A nanobody against a lumazine-binding protein from Sphingobacterium hungaricum

The binder covers a mixed surface on this Sphingobacterium hungaricum lumazine-binding protein: one face of a helix, the neighbouring strands and several loops, rich in phenylalanines and dotted with polar side chains. All structures and binding effects described here are computed, not measured.

The target sequence is: MKNLIKTIAFLSFLVFSMSSFAKTANPYKNASAPSIVDSYIQAVSMGNTKYSKYLFTEDFKFIQANKNSKQYNKKELTAFLKKQEGFIMNCETSYKIIEQNKDFSVAKVTMVFPSFTRTDYVTLSNSDKTWAITQVVTTFDNSRSFFQ

The starting nanobody, numbered sequentially rather than by an antibody scheme, is: QVQLVESGGGLVQAGGSLRLSCAASGNLSDYYRMGWYRQTPGSQRELVATIQIYRGVGAGNTNYVDSVKGRFTISGDNAKNTVYLQMSSLKPEDTAVYYCNLRPLGRYDLFGDDYWGQGTQVTVSS

Each candidate is made from, and compared with, the parent sequence, meaning the best design so far.

The first candidate changes arginine 103 to leucine in CDR3, the binder's third binding loop. The arginine lies against target Lys83, which is also positively charged. The takeaway is that predicted binding improves. Leu103 still touches Lys83 and also reaches target Phe80, so it probably relieves repulsion while keeping nonpolar contact. The mutation joins the parent sequence.

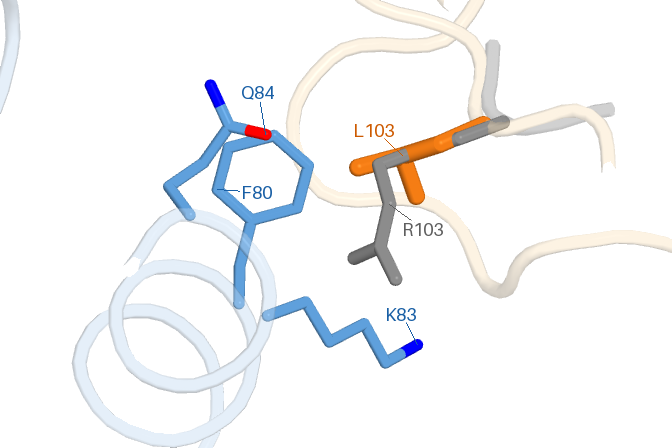
Arginine 103 to leucine, with the old side chain gray, the new one orange, and target Phe80, Lys83 and Gln84 blue. Throughout, dashed lines are the polar contacts of just the one model drawn; only those that persist from model to model count as bonds in the text.

In CDR2, tyrosine 54 to tryptophan replaces a ring that rests on target Asn90, Phe113 and Pro114 and hydrogen-bonds to the Asn90 backbone. With this variant, computed affinity decreases relative to the parent sequence, which stays as it is. The tryptophan spreads along target Phe113 through Phe116 and still bonds to Asn90, though no longer to its backbone. The larger ring may fit this loop less comfortably.

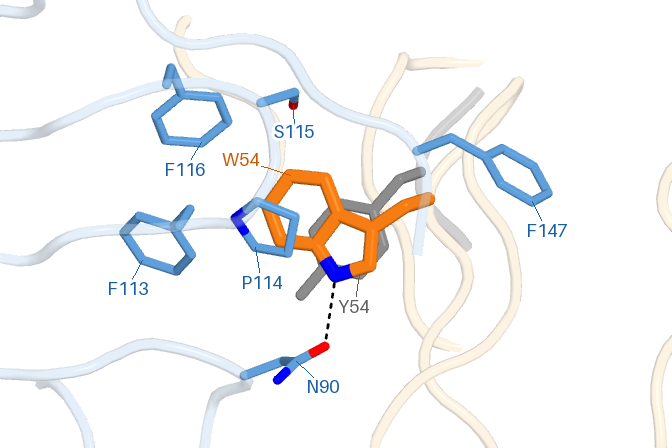
Tyrosine 54 to tryptophan, near target Asn90, Phe113, Pro114, Ser115 and Phe116.

Glutamine 52 to glutamate alters a CDR2 residue that hydrogen-bonds to the backbone of target Ile88 and Asn90. Compared with the parent sequence, it is predicted to reduce affinity sharply, and it is dropped. Glu52 only grazes that loop. Glutamate has nearly the same shape but lacks the amide's hydrogen-bond donor, which the target's backbone carbonyls probably require.

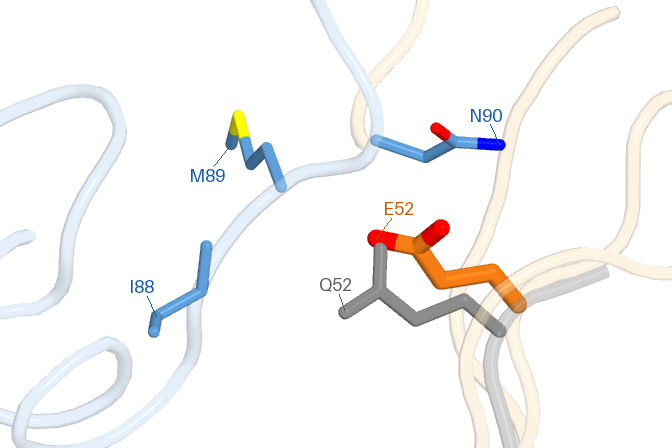
Glutamine 52 to glutamate, beside target Ile88, Met89 and Asn90.

Glycine 58 to alanine adds a methyl group at a CDR2 position with no stable target contact. According to the prediction, this candidate binds far worse than the parent sequence, so it is set aside. Ala58 makes no lasting contact either, but the bonds from binder Arg33 to target Gln84 and from binder Tyr54 to target Asn90 disappear. The loop may need a backbone conformation that glycine adopts more easily.

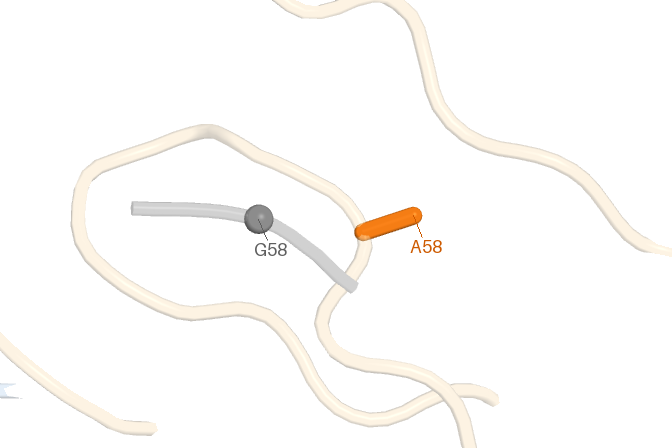
Glycine 58 to alanine, with the old binder overlaid on the new pose and no target residue close enough to draw.

Tyrosine 54 to aspartate again replaces the ring against target Asn90, Phe113 and Pro114. Here the upshot is that modelled binding improves. Asp54 keeps the Pro114 contact and hydrogen-bonds to both backbone and side chain of target Ser115, while binder Tyr31 takes over the bond to the Asn90 backbone. A short hydrogen-bond acceptor seems to suit this spot better than either aromatic residue. Asp54 is carried forward.

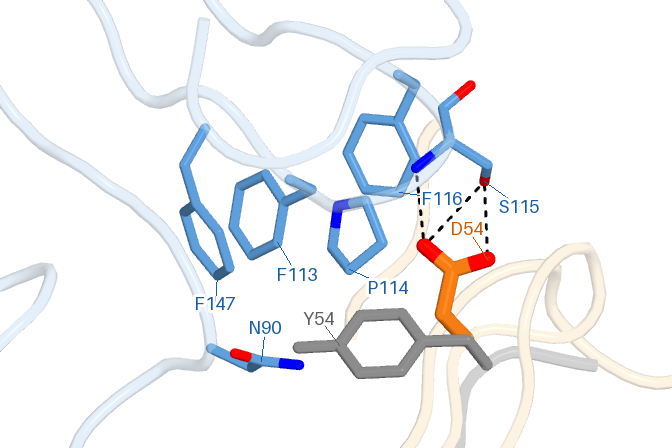
Tyrosine 54 to aspartate, near target Asn90, Phe113, Pro114 and Ser115.

In CDR1, tyrosine 31 to leucine changes the residue that now bonds to that backbone and touches target Met89, Asn90, Phe113 and Phe116. Predicted affinity falls relative to the parent sequence, and tyrosine stays. Leucine retains the phenylalanine contacts but loses Met89 and Asn90, suggesting that tyrosine's reach and hydroxyl matter alongside its nonpolar surface.

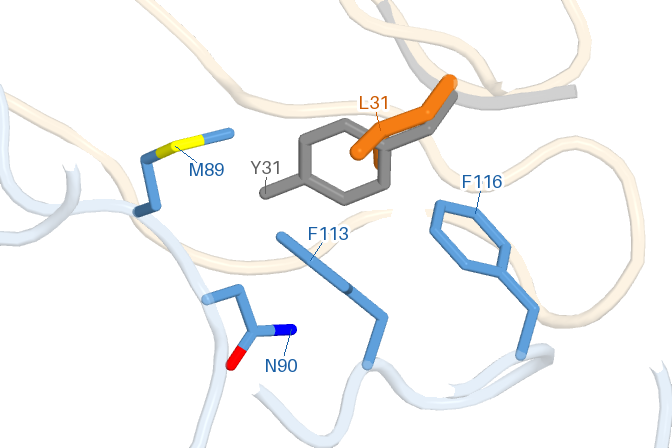
Tyrosine 31 to leucine, with target Met89, Asn90, Phe113 and Phe116.

Leucine 105 to proline replaces a CDR3 side chain seated on target Phe80 and Met89. Against the parent sequence, it is expected to weaken affinity greatly, and it is discarded. No reliable pose emerges, so new contacts cannot be read. Proline may both remove useful packing and distort the loop.

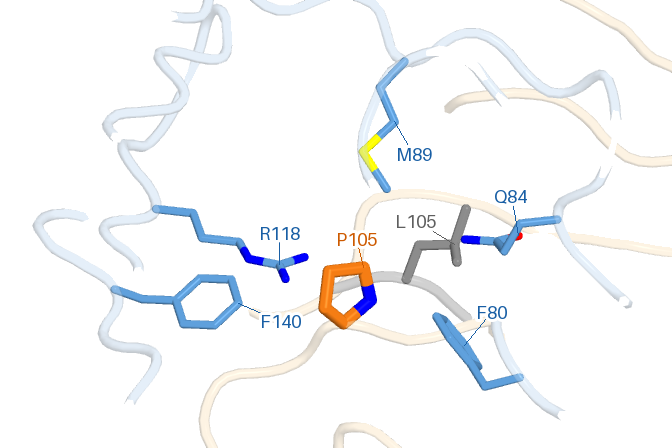
Leucine 105 to proline, with target Phe80, Gln84, Met89, Arg118 and Phe140.

Further along CDR3, leucine 110 to alanine shortens a side chain lying on target Phe62 and Phe80. The prediction has this candidate binding worse than the parent sequence, so leucine remains. Ala110 touches target Tyr72 instead, and is probably too small to cover the phenylalanines.

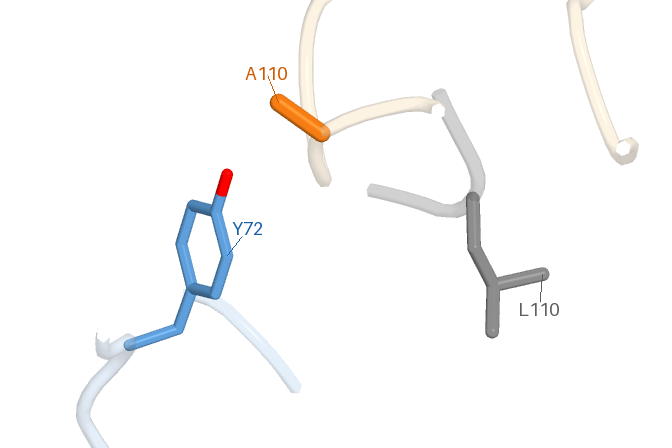
Leucine 110 to alanine near target Tyr72, with the old binder overlaid on the new pose.

The next candidate pairs leucine 110 to isoleucine with glycine 112 to serine. The leucine contacts target Phe62 and Phe80, while the glycine, also in CDR3, just brushes target Lys83. The result is that predicted binding holds about steady. Ile110 keeps only Phe80, and Ser112 remains marginal. A similarly sized aliphatic residue appears tolerable at 110, although the two effects cannot be separated. Neither mutation is kept.

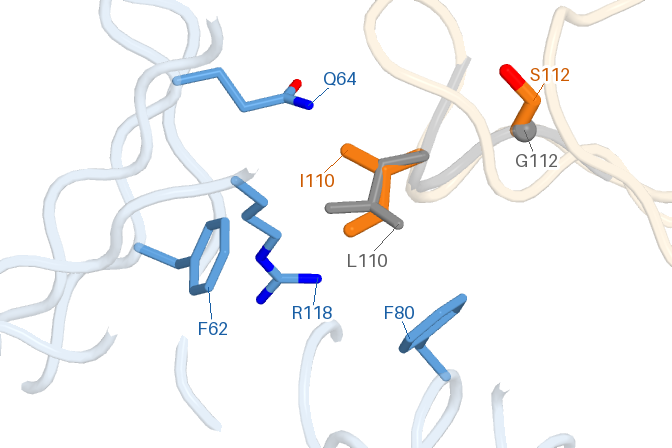
Leucine 110 to isoleucine and glycine 112 to serine, with target Phe62, Gln64, Phe80 and Arg118.

Arginine 33 to glycine comes together with leucine 110 to tyrosine. The CDR1 arginine hydrogen-bonds to target Gln84 and the Lys83 backbone and leans on Phe87, while the leucine covers target Phe62 and Phe80. For this variant, computed affinity drops far below that of the parent sequence, which is retained. The complex cannot be modelled with confidence. Lost arginine contacts, crowding by tyrosine, or both could be responsible.

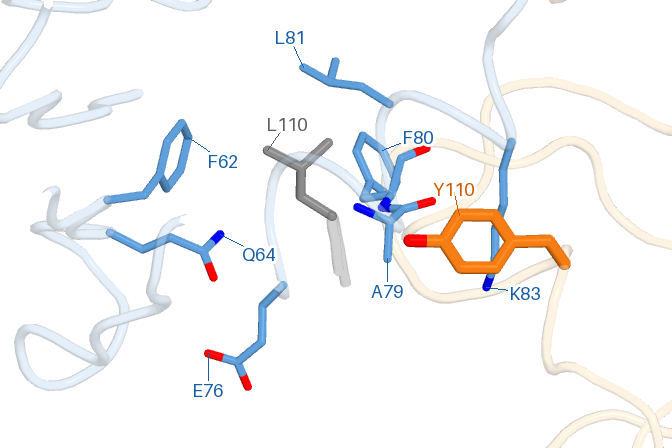
Leucine 110 to tyrosine, overlaid on the parent's pose, with target residues including Phe62, Gln64, Phe80 and Lys83.

Glycine 56 to aspartate adds a charge where CDR2 skims target Ser115. Compared with the parent sequence, it is predicted to leave affinity roughly unchanged, and it is not adopted. Asp56 hardly engages the serine either, so the position is probably peripheral.

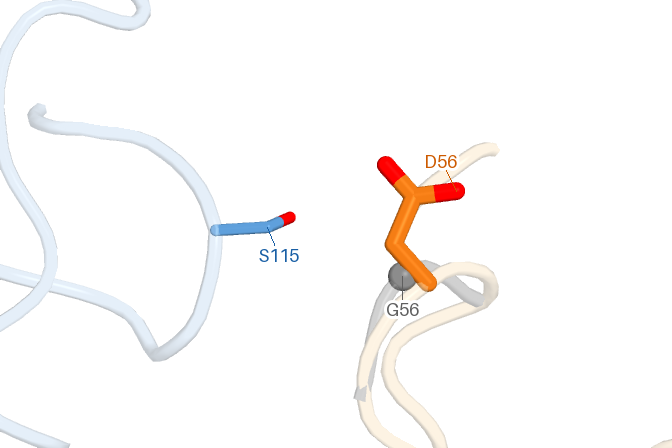
Glycine 56 to aspartate, beside target Ser115.

Arginine 107 to glycine removes a CDR3 side chain that lies across target Phe116 and Phe140 and hydrogen-bonds to Asn142. By the prediction, this candidate binds about as well as the parent sequence, which stands. The side-chain contacts vanish, but the Gly107 backbone bonds to target Gln64, and binder Asp30 reaches Phe116. Such rearrangements may offset the loss.

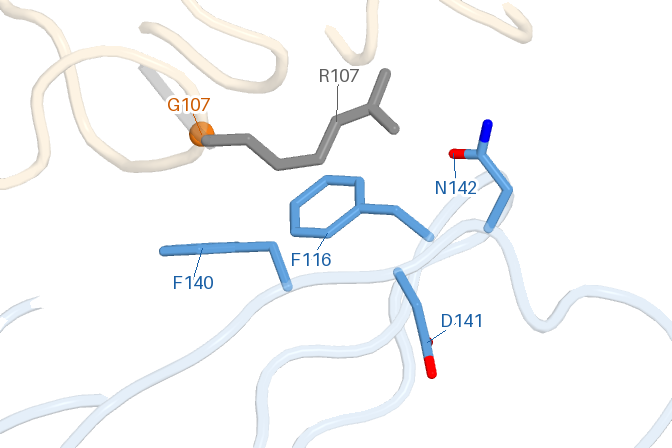
Arginine 107 to glycine, with target Phe116, Phe140, Asp141 and Asn142.

Arginine 107 to isoleucine puts a branched hydrophobic residue at the same site, beside target Phe116, Phe140 and Asn142. The takeaway this time is that predicted binding deteriorates severely, so arginine stays. Ile107 touches Phe140 and makes the backbone bond to target Gln64. Since glycine is tolerated, the missing arginine contacts do not explain this. Branching close to the backbone may strain the loop.

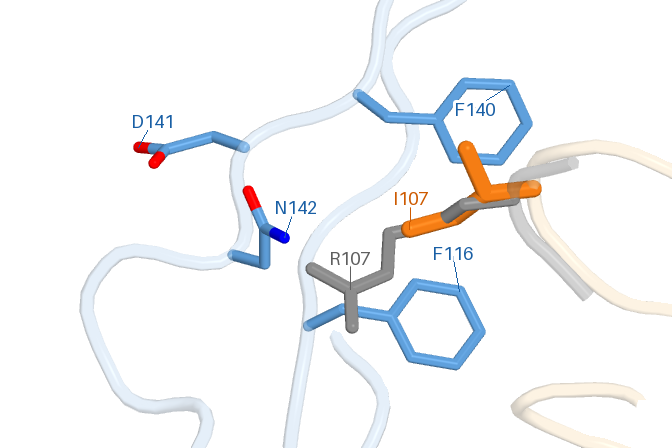
Arginine 107 to isoleucine, with target Phe116, Phe140, Asp141 and Asn142.

Threonine 50 to isoleucine enlarges a CDR2 residue resting on target Phe87. Modelled affinity decreases relative to the parent sequence, and the mutation is left behind. Ile50 touches the same ring, so the contacts offer little explanation. There may be too little room for the extra bulk.

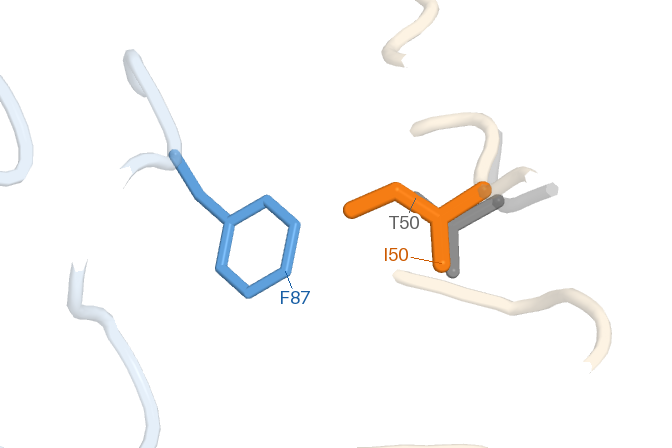
Threonine 50 to isoleucine, against target Phe87.

Another CDR3 candidate combines phenylalanine 111 to methionine with glycine 112 to aspartate. The phenylalanine sits among target Phe62, Tyr72, Leu77 and Phe80, and the glycine scarcely meets Lys83. Compared with the parent sequence, the pair is predicted to enhance affinity, and both are kept. Met111 holds the same partners and adds target Glu76, Asp112 forms a salt bridge with target Lys67, and the backbone of binder Leu110 bonds to target Gln64. More adaptable packing and charge pairing could each contribute, but neither mutation is tested alone.

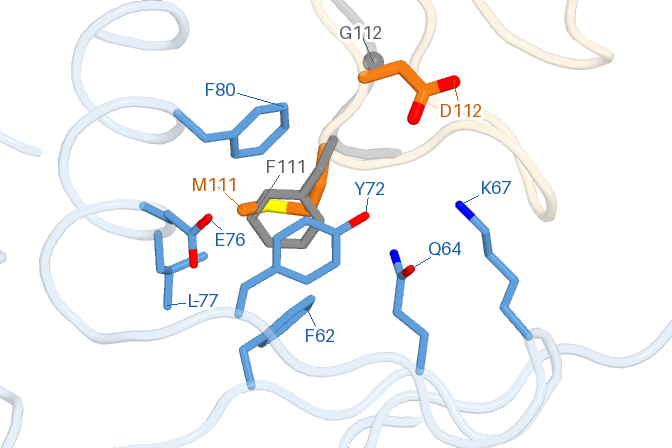
Phenylalanine 111 to methionine and glycine 112 to aspartate, with target Phe62, Lys67, Tyr72, Glu76, Leu77 and Phe80.

That candidate is the best overall, carrying Asp54, Leu103, Met111 and Asp112. Its interface is modelled with confidence, and it is predicted to bind far better than the starting nanobody.

Its sequence is: QVQLVESGGGLVQAGGSLRLSCAASGNLSDYYRMGWYRQTPGSQRELVATIQIDRGVGAGNTNYVDSVKGRFTISGDNAKNTVYLQMSSLKPEDTAVYYCNLLPLGRYDLMDDDYWGQGTQVTVSS

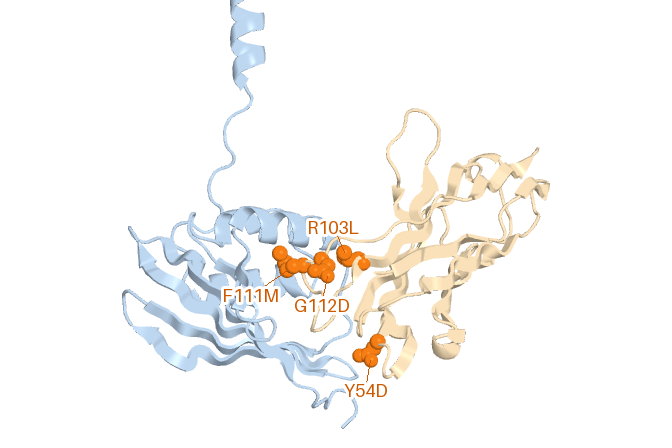
The whole final complex, with the target pale blue, the binder pale orange and the mutated side chains as orange spheres.

For this target, the predictions favor substantial nonpolar side chains at binder positions 105, 110 and 111, covering the patch around target Phe62 and Phe80. Near the target's lysines they favor neutral or acidic partners: binder Leu103 beside Lys83, which also pairs with binder Asp113 and Asp114, and Asp112, introduced with Met111, opposite Lys67.

Along the target's loops, they favor well-placed hydrogen bonds from a tyrosine at binder position 31, an amide at 52 and a short carboxylate at 54. Target Phe87 is best met by the smaller threonine at 50, and neighbouring binder Arg33 looks worth keeping, though it is never changed alone. The predictions argue against a positive charge at 103, a negative one at 52, added bulk at 50 or 54, and trimming 110 to alanine. They strongly disfavor mutations that may restrict the binder's loops: alanine at 58, proline at 105 and isoleucine at 107.